# Designing a minibinder against a baseplate hub subunit

The target is a baseplate hub subunit, or possibly one domain of it.

Target sequence: MRKHTPRHIPKYNVTYRPLTIGDLDDTDNFIIEGDVFRHQRDYVYIMALFDSINKETVDLQIKCPECGELIKFVLNRHHIMVDEYEEKLYGNEIKISVEPHRTGKEELPELIKFVVIDGEQILWDDCKESEKEAVLDSIDYPVFKSINSALDKPAIVANIPVRCSCGYEHIVALRGLEAFLKVVG

Starting minibinder: MEQYIFRLPYGEDEEILKKAKELAEKYKKVKPKYIQLNENEFGEEYVLVSAFDGKKQVEVIFYLEEEEQ

Here is the predicted structure of the unmutated complex.
Amino acid sequence: MRKHTPRHIPKYNVTYRPLTIGDLDDTDNFIIEGDVFRHQRDYVYIMALFDSINKETVDLQIKCPECGELIKFVLNRHHIMVDEYEEKLYGNEIKISVEPHRTGKEELPELIKFVVIDGEQILWDDCKESEKEAVLDSIDYPVFKSINSALDKPAIVANIPVRCSCGYEHIVALRGLEAFLKVVG
Amino acid sequence: MEQYIFRLPYGEDEEILKKAKELAEKYKKVKPKYIQLNENEFGEEYVLVSAFDGKKQVEVIFYLEEEEQ
Repeated sequence: MRKHTPRHIPKYNVTYRPLTIGDLDDTDNFIIEGDVFRHQRDYVYIMALFDSINKETVDLQIKCPECGELIKFVLNRHHIMVDEYEEKLYGNEIKISVEPHRTGKEELPELIKFVVIDGEQILWDDCKESEKEAVLDSIDYPVFKSINSALDKPAIVANIPVRCSCGYEHIVALRGLEAFLKVVG
Repeated sequence: MEQYIFRLPYGEDEEILKKAKELAEKYKKVKPKYIQLNENEFGEEYVLVSAFDGKKQVEVIFYLEEEEQ
């Protein structure tokens, strides 16, 4: 298809265009319509990148850790998957539900969707200031680590088996937009 | 890289992954190295079986479809 032709991704209900020279990985100008989380935005970005080069594949290579020779392989856009966010309740007596990042730079309070206090589910935006303070004070270090671990899980991923001429076999694992940009760019 | 495209009826994830592995081994005579269930940007679901023929990448792709009545 010609450059600038919009495309739609049904699973995210998002419309995007192929990338242009002026696009940066921190901008969302390639998204024409739709509201997506950061990891989903990264998927749209990489699809827009493939559209902009009008290719289904990219020829890549890695250095074999066993013999040092270059292993040539192919990344196809169909290798690209999304590890989706798994919604979960966090906390001890006070439970919280957290949404994944949109910008990648949000602080935890910006990501709280709702809380459960005394068995009652309350939207974060409906909480009184005293309730918000109590919820934030209830987040101990183990809970905080669990939430951050879960927030880091959603990502675009690709897993591509490779075989070196020396017999070494490996699965090349790409995770996150930065990893893809290093190999596609 | 060599690619082969087939179709497979919908089913439980474990069953369709097992079936795709078996069919890839049977028809393309390859030993699967990685198997994944994915959905592309067009909403099409498929099982991707990745393997080798020597050093050459071989991929067998099974698009999921509804069974005919």

All structures here are computed, and every effect on binding is inferred from the modelled interfaces rather than measured.

## The binder's second strand

Y34E/N38F on the binder sends predicted binding far below that of the starting design, the first running best. In that design, Y34 hydrogen-bonds to target N159 and rests against P161 and I171, while N38 bonds to the backbone of target H78 and I80. The variant cannot be placed reliably on the target. Glutamate lacks the aromatic surface of tyrosine, and phenylalanine lacks the amide of asparagine, so either mutation could be responsible.

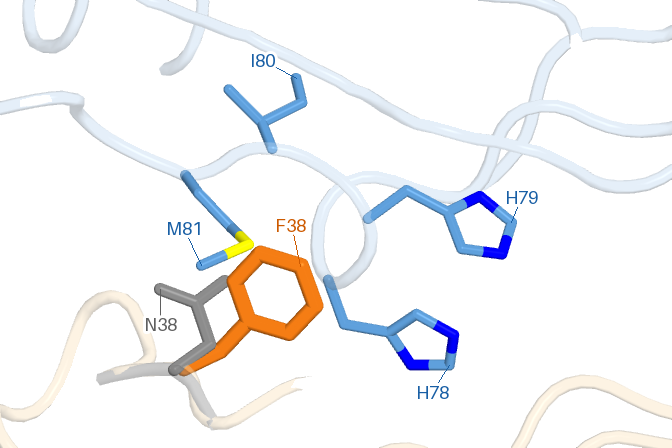
N38F laid onto the earlier design's pose beside target H78, H79, I80 and M81, with the old side chain gray, the new one orange and target residues blue. Dashes in these pictures mark polar contacts in a single prediction; the discussion ignores those that don't recur across predictions.

The next design, K33D, is a large predicted regression from the running best. Binder K33 lies against target P161 and forms a salt bridge with E169, although it also sits near the like charge of R163. With aspartate, no dependable complex emerges. A short acidic side chain may be repelled by E169 and make a poor partner for the nonpolar proline ring.

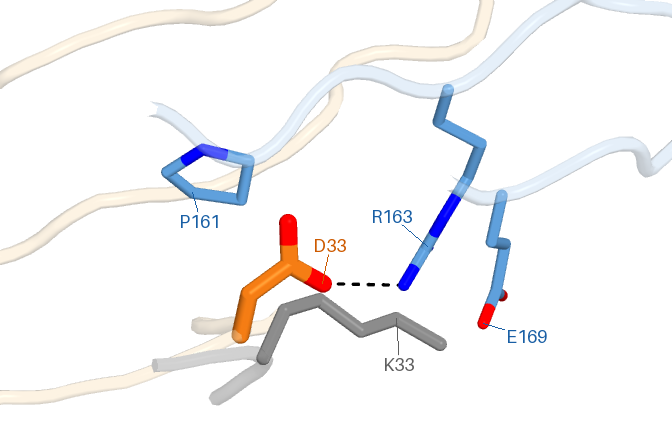
K33D with target P161, R163 and E169.

With K33T, the binder is predicted to bind less tightly. Threonine only grazes target P161 and R163 and makes no salt bridge. Binder F52 also loses contact with target P161 and V162, and binder M1 with target V74, suggesting that the branched, polar side chain fits this patch awkwardly.

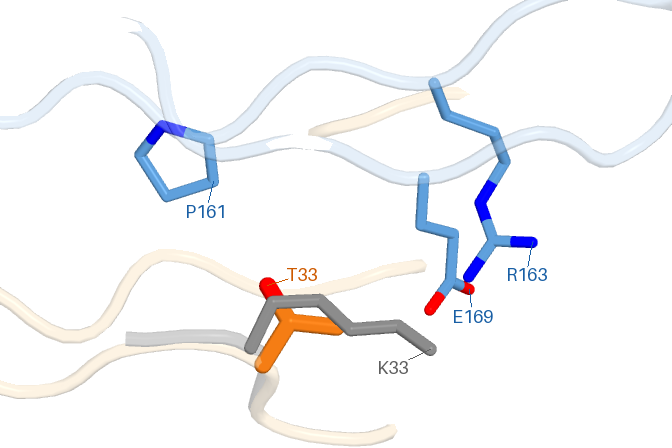
K33T with target P161, R163 and E169.

K33A improves predicted affinity and is carried forward as the running best. Alanine keeps the contact with target P161 without placing a positive charge beside R163, and binder K31 takes over the salt bridge to E169. Binder Q3 and L48 gain contacts with target H78, although binder E59 loses its hydrogen bond there and Q57 leaves target F73. Taken together, these substitutions suggest that position 33 benefits from a small, nonpolar group against the proline.

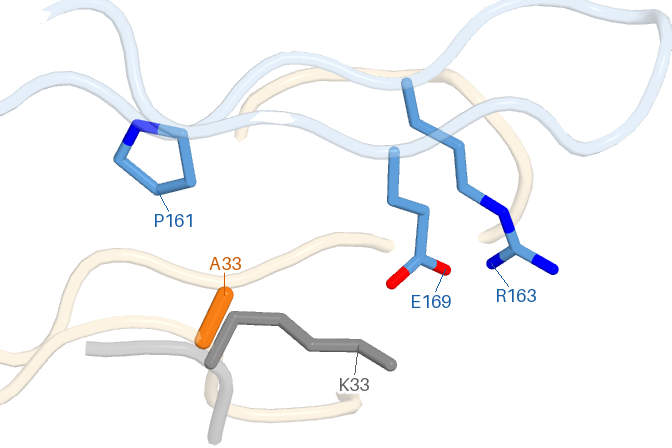
K33A with target P161, R163 and E169.

## Contacts around target N76 to H79

Once L48D/Q57R is introduced, the design becomes a much weaker binder in prediction, and the running best stands. Binder L48 lies against target H78 and H79, whereas aspartate offers only a hydrogen bond to H78. Binder Q57 touches target V74 and bonds to its backbone, but arginine reaches to P161 instead. The binder's Q3 hydrogen bond and K31 salt bridge also disappear. Lost nonpolar cover over the histidines and lost anchoring at V74 are both plausible causes.

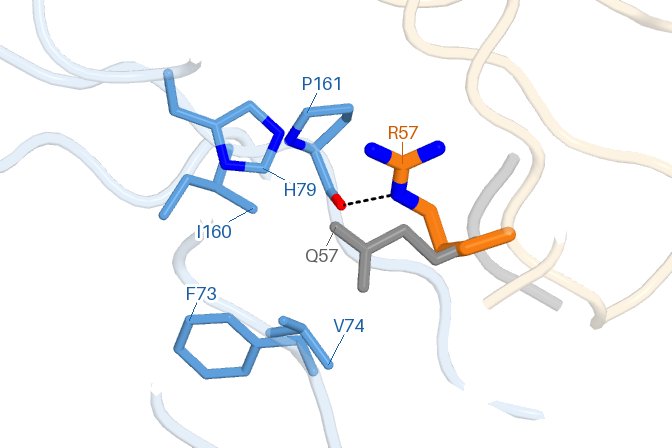
Q57R with target F73, V74, H79, I160 and P161.

E41L takes predicted binding far below the running best. From a binder loop, E41 nestles against target I9, Y43 and M47, makes a backbone hydrogen bond with Y43 and pairs with R77. Leucine preserves the packing but neither polar interaction, and the binder's Q3, K31 and E39 lose polar contacts too. Despite its hydrophobic neighbours, this site seems to need more than a greasy side chain.

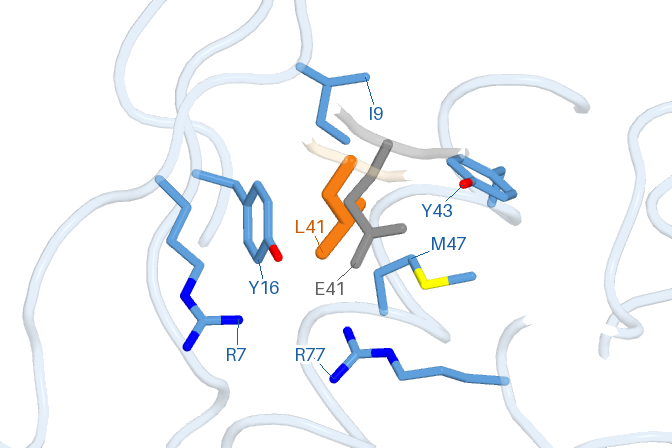
E41L with target R7, I9, Y16, Y43, M47 and R77.

The E59L design is a predicted improvement and becomes the running best. On the binder's fourth strand, E59 touches target H78 and H79 and hydrogen-bonds to H79. Leucine gives up that bond and settles against N76 and H79. Binder M1 and Q3 now engage target N76, Q3 at the expense of H78, and binder E39 exchanges its other contacts with target K11 for a salt bridge. Burying a carboxylate here may cost more than its hydrogen bond repays.

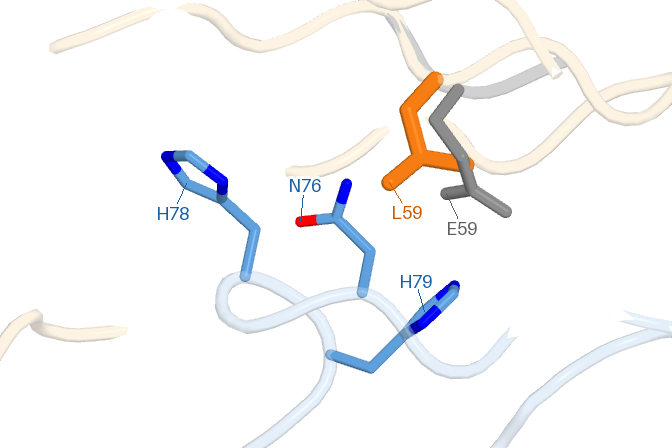
E59L with target N76, H78 and H79.

## The binder's loops and their neighbouring strands

With F42Y, the binder is expected to bind about as tightly, so the running best is unchanged. Binder F42 rests on target P10, while tyrosine only brushes R7 and P10, and the salt bridge from binder E39 to target K11 lapses. Neither contact appears to matter much.

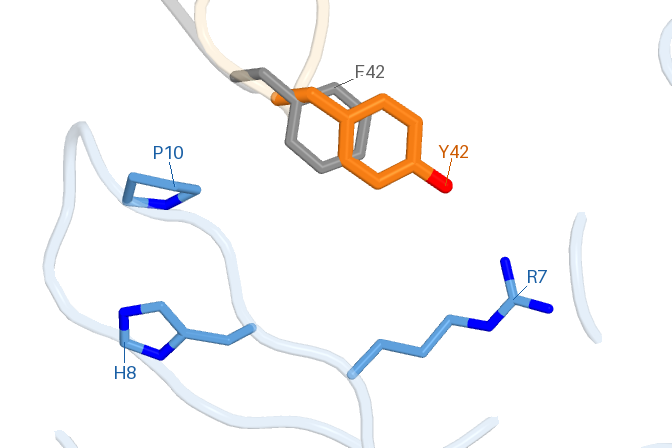
F42Y with target R7, H8 and P10.

E67V leaves predicted affinity essentially as it is and is not retained. Neither glutamate nor valine makes a persistent target contact from this position near the binder's C terminus. Binder F42 slips away from target P10, again without evident cost.

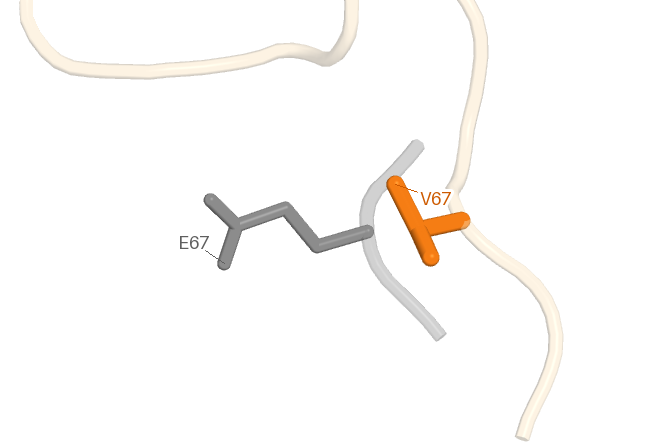
E67V, with no target residue close enough to be drawn.

Once Q36H/F42R is introduced, the design is predicted to be a tighter binder, and both mutations enter the running best. Binder Q36 scarcely reaches target M81 and N159, whereas the histidine ring lies against M81. Arginine at binder position 42 makes only a glancing contact with target P10. Binder E41 and L48 gain packing on target M47 and H78, respectively, while binder M1, N38 and E39 each give up an interaction. Better coverage of the methionine is an attractive explanation, but neither mutation is tested alone.

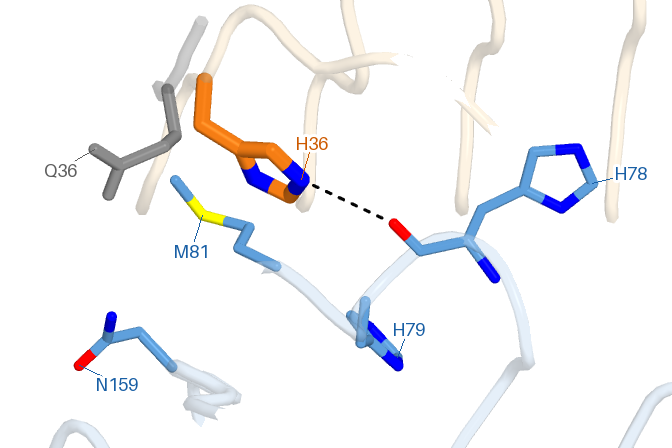
Q36H with target H78, H79, M81 and N159.

E41R holds predicted binding level with the running best and is not kept. The reversal replaces the salt bridge with a positive charge near target R7 and R77. Arginine nevertheless retains the packing on target I9, Y43 and M47 and the backbone bond with Y43, and it adds a hydrogen bond to Y16. The salt bridge therefore seems dispensable when other polar contacts hold the loop, which leucine fails to provide.

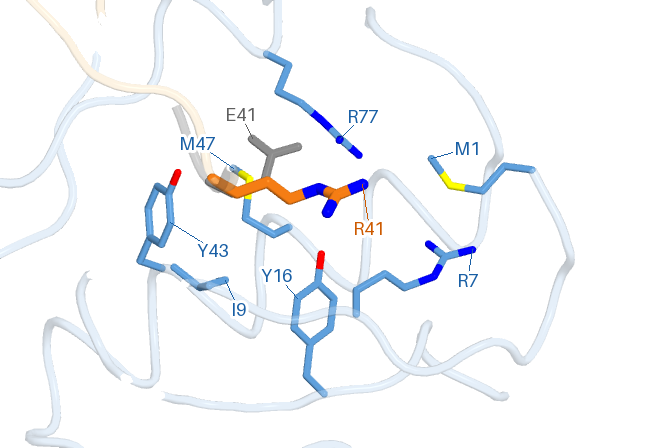
E41R with target R7, I9, Y16, Y43, M47 and R77.

The Q3K/E41K design is a large predicted regression from the running best, and it yields no credible binding arrangement. The mutations remove the glutamine that hydrogen-bonds to target N76 and the glutamate that pairs with target R77. Since arginine is tolerated at binder position 41, positive charge there is an insufficient explanation. The cause may be Q3K, lysine's more limited hydrogen bonding at position 41, or both.

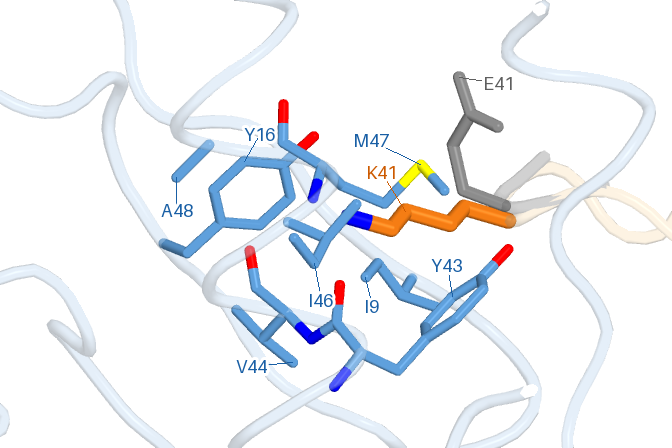
E41K laid onto the earlier design's pose, with target I9, Y16, Y43 and M47.

With R42L, modelled binding is about as tight as before, and the running best keeps its arginine. Leucine only skims target H8 and P10, much as arginine skims P10. Binder position 42 appears to be peripheral and indifferent to the chemistries tried.

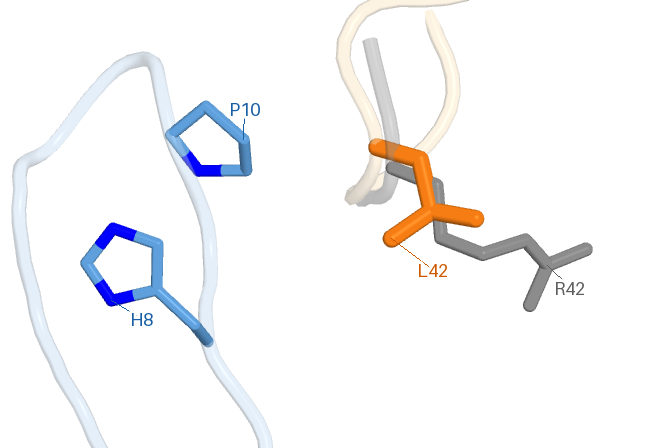
R42L with target H8 and P10.

E41R/Y46F greatly weakens predicted affinity and is not carried forward. In the running best, Y46 on the binder's third strand lies against target H78 and hydrogen-bonds to its backbone. In the variant, the binder moves on the target, neither mutated residue keeps a stable contact, and binder G54 loses its backbone bond with target R163. Because E41R alone is neutral, the result points to the missing tyrosine hydroxyl, either by itself or in combination with the arginine.

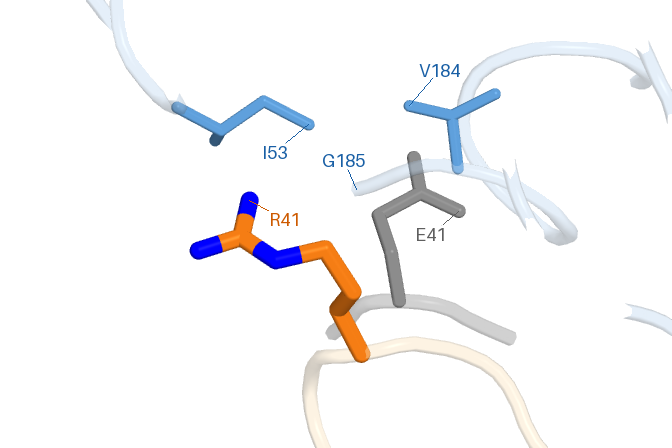
E41R with the old binder laid onto the new pose, beside target I53, V184 and G185.

Once E41D is introduced, the binder is predicted to be neither tighter nor weaker, and the running best stands. Although shorter, aspartate reproduces glutamate's packing on target I9, Y43 and M47, its backbone bond with Y43 and its salt bridge with R77. Binder E39 gains contact with target K11, to no apparent benefit.

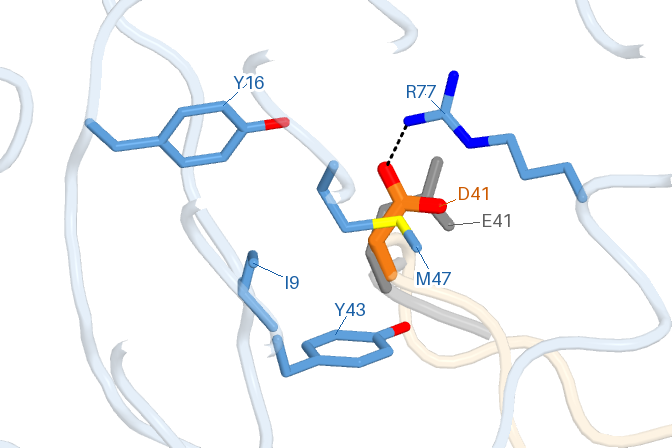
E41D with target I9, Y16, Y43, M47 and R77.

## The complete interface

The best design overall carries K33A/Q36H/F42R/E59L. It is predicted to bind far better than the starting design, and its interface is modelled with confidence.

Final sequence: MEQYIFRLPYGEDEEILKKAKELAEKYKKVKPAYIHLNENERGEEYVLVSAFDGKKQVLVIFYLEEEEQ

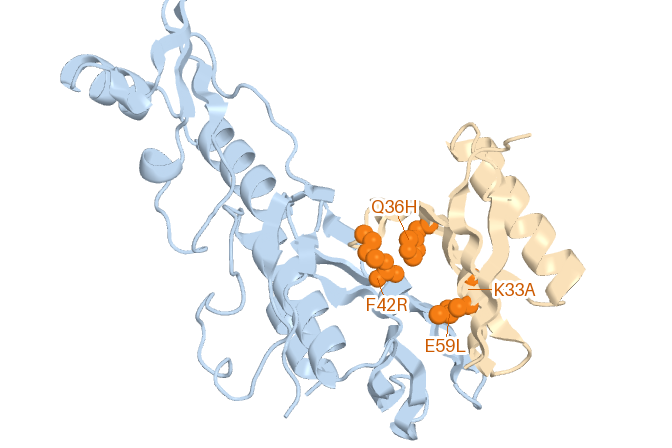
The whole final complex, with the target pale blue, the binder pale orange and the side chains that differ from the start as orange spheres.

The predictions favor a binder whose strands cover two patches of the target. Over target P161 to R163, binder position 33 does best with alanine, rather than lysine, threonine or aspartate, alongside the packing of binder Y34, S50 and F52. Over target V74 to M81, leucine is preferred to glutamate at binder position 59, and histidine at 36 may help by covering M81. Binder Y46, L48, I61 and Y63 surround target H78, while binder Q3, N38 and Q57 supply hydrogen bonds.

At binder position 41, the predictions favor a polar side chain that packs against target I9, Y43 and M47 while preserving the backbone bond with Y43. Glutamate, aspartate and arginine all serve, whereas leucine should be avoided. Binder positions 42 and 67 tolerate the changes tried. The pairs Y34E/N38F, L48D/Q57R, Q3K/E41K and E41R/Y46F are all strongly disfavored, so the cautious choice is to preserve the packing and hydrogen bonds of the original residues, even though their individual contributions remain unresolved.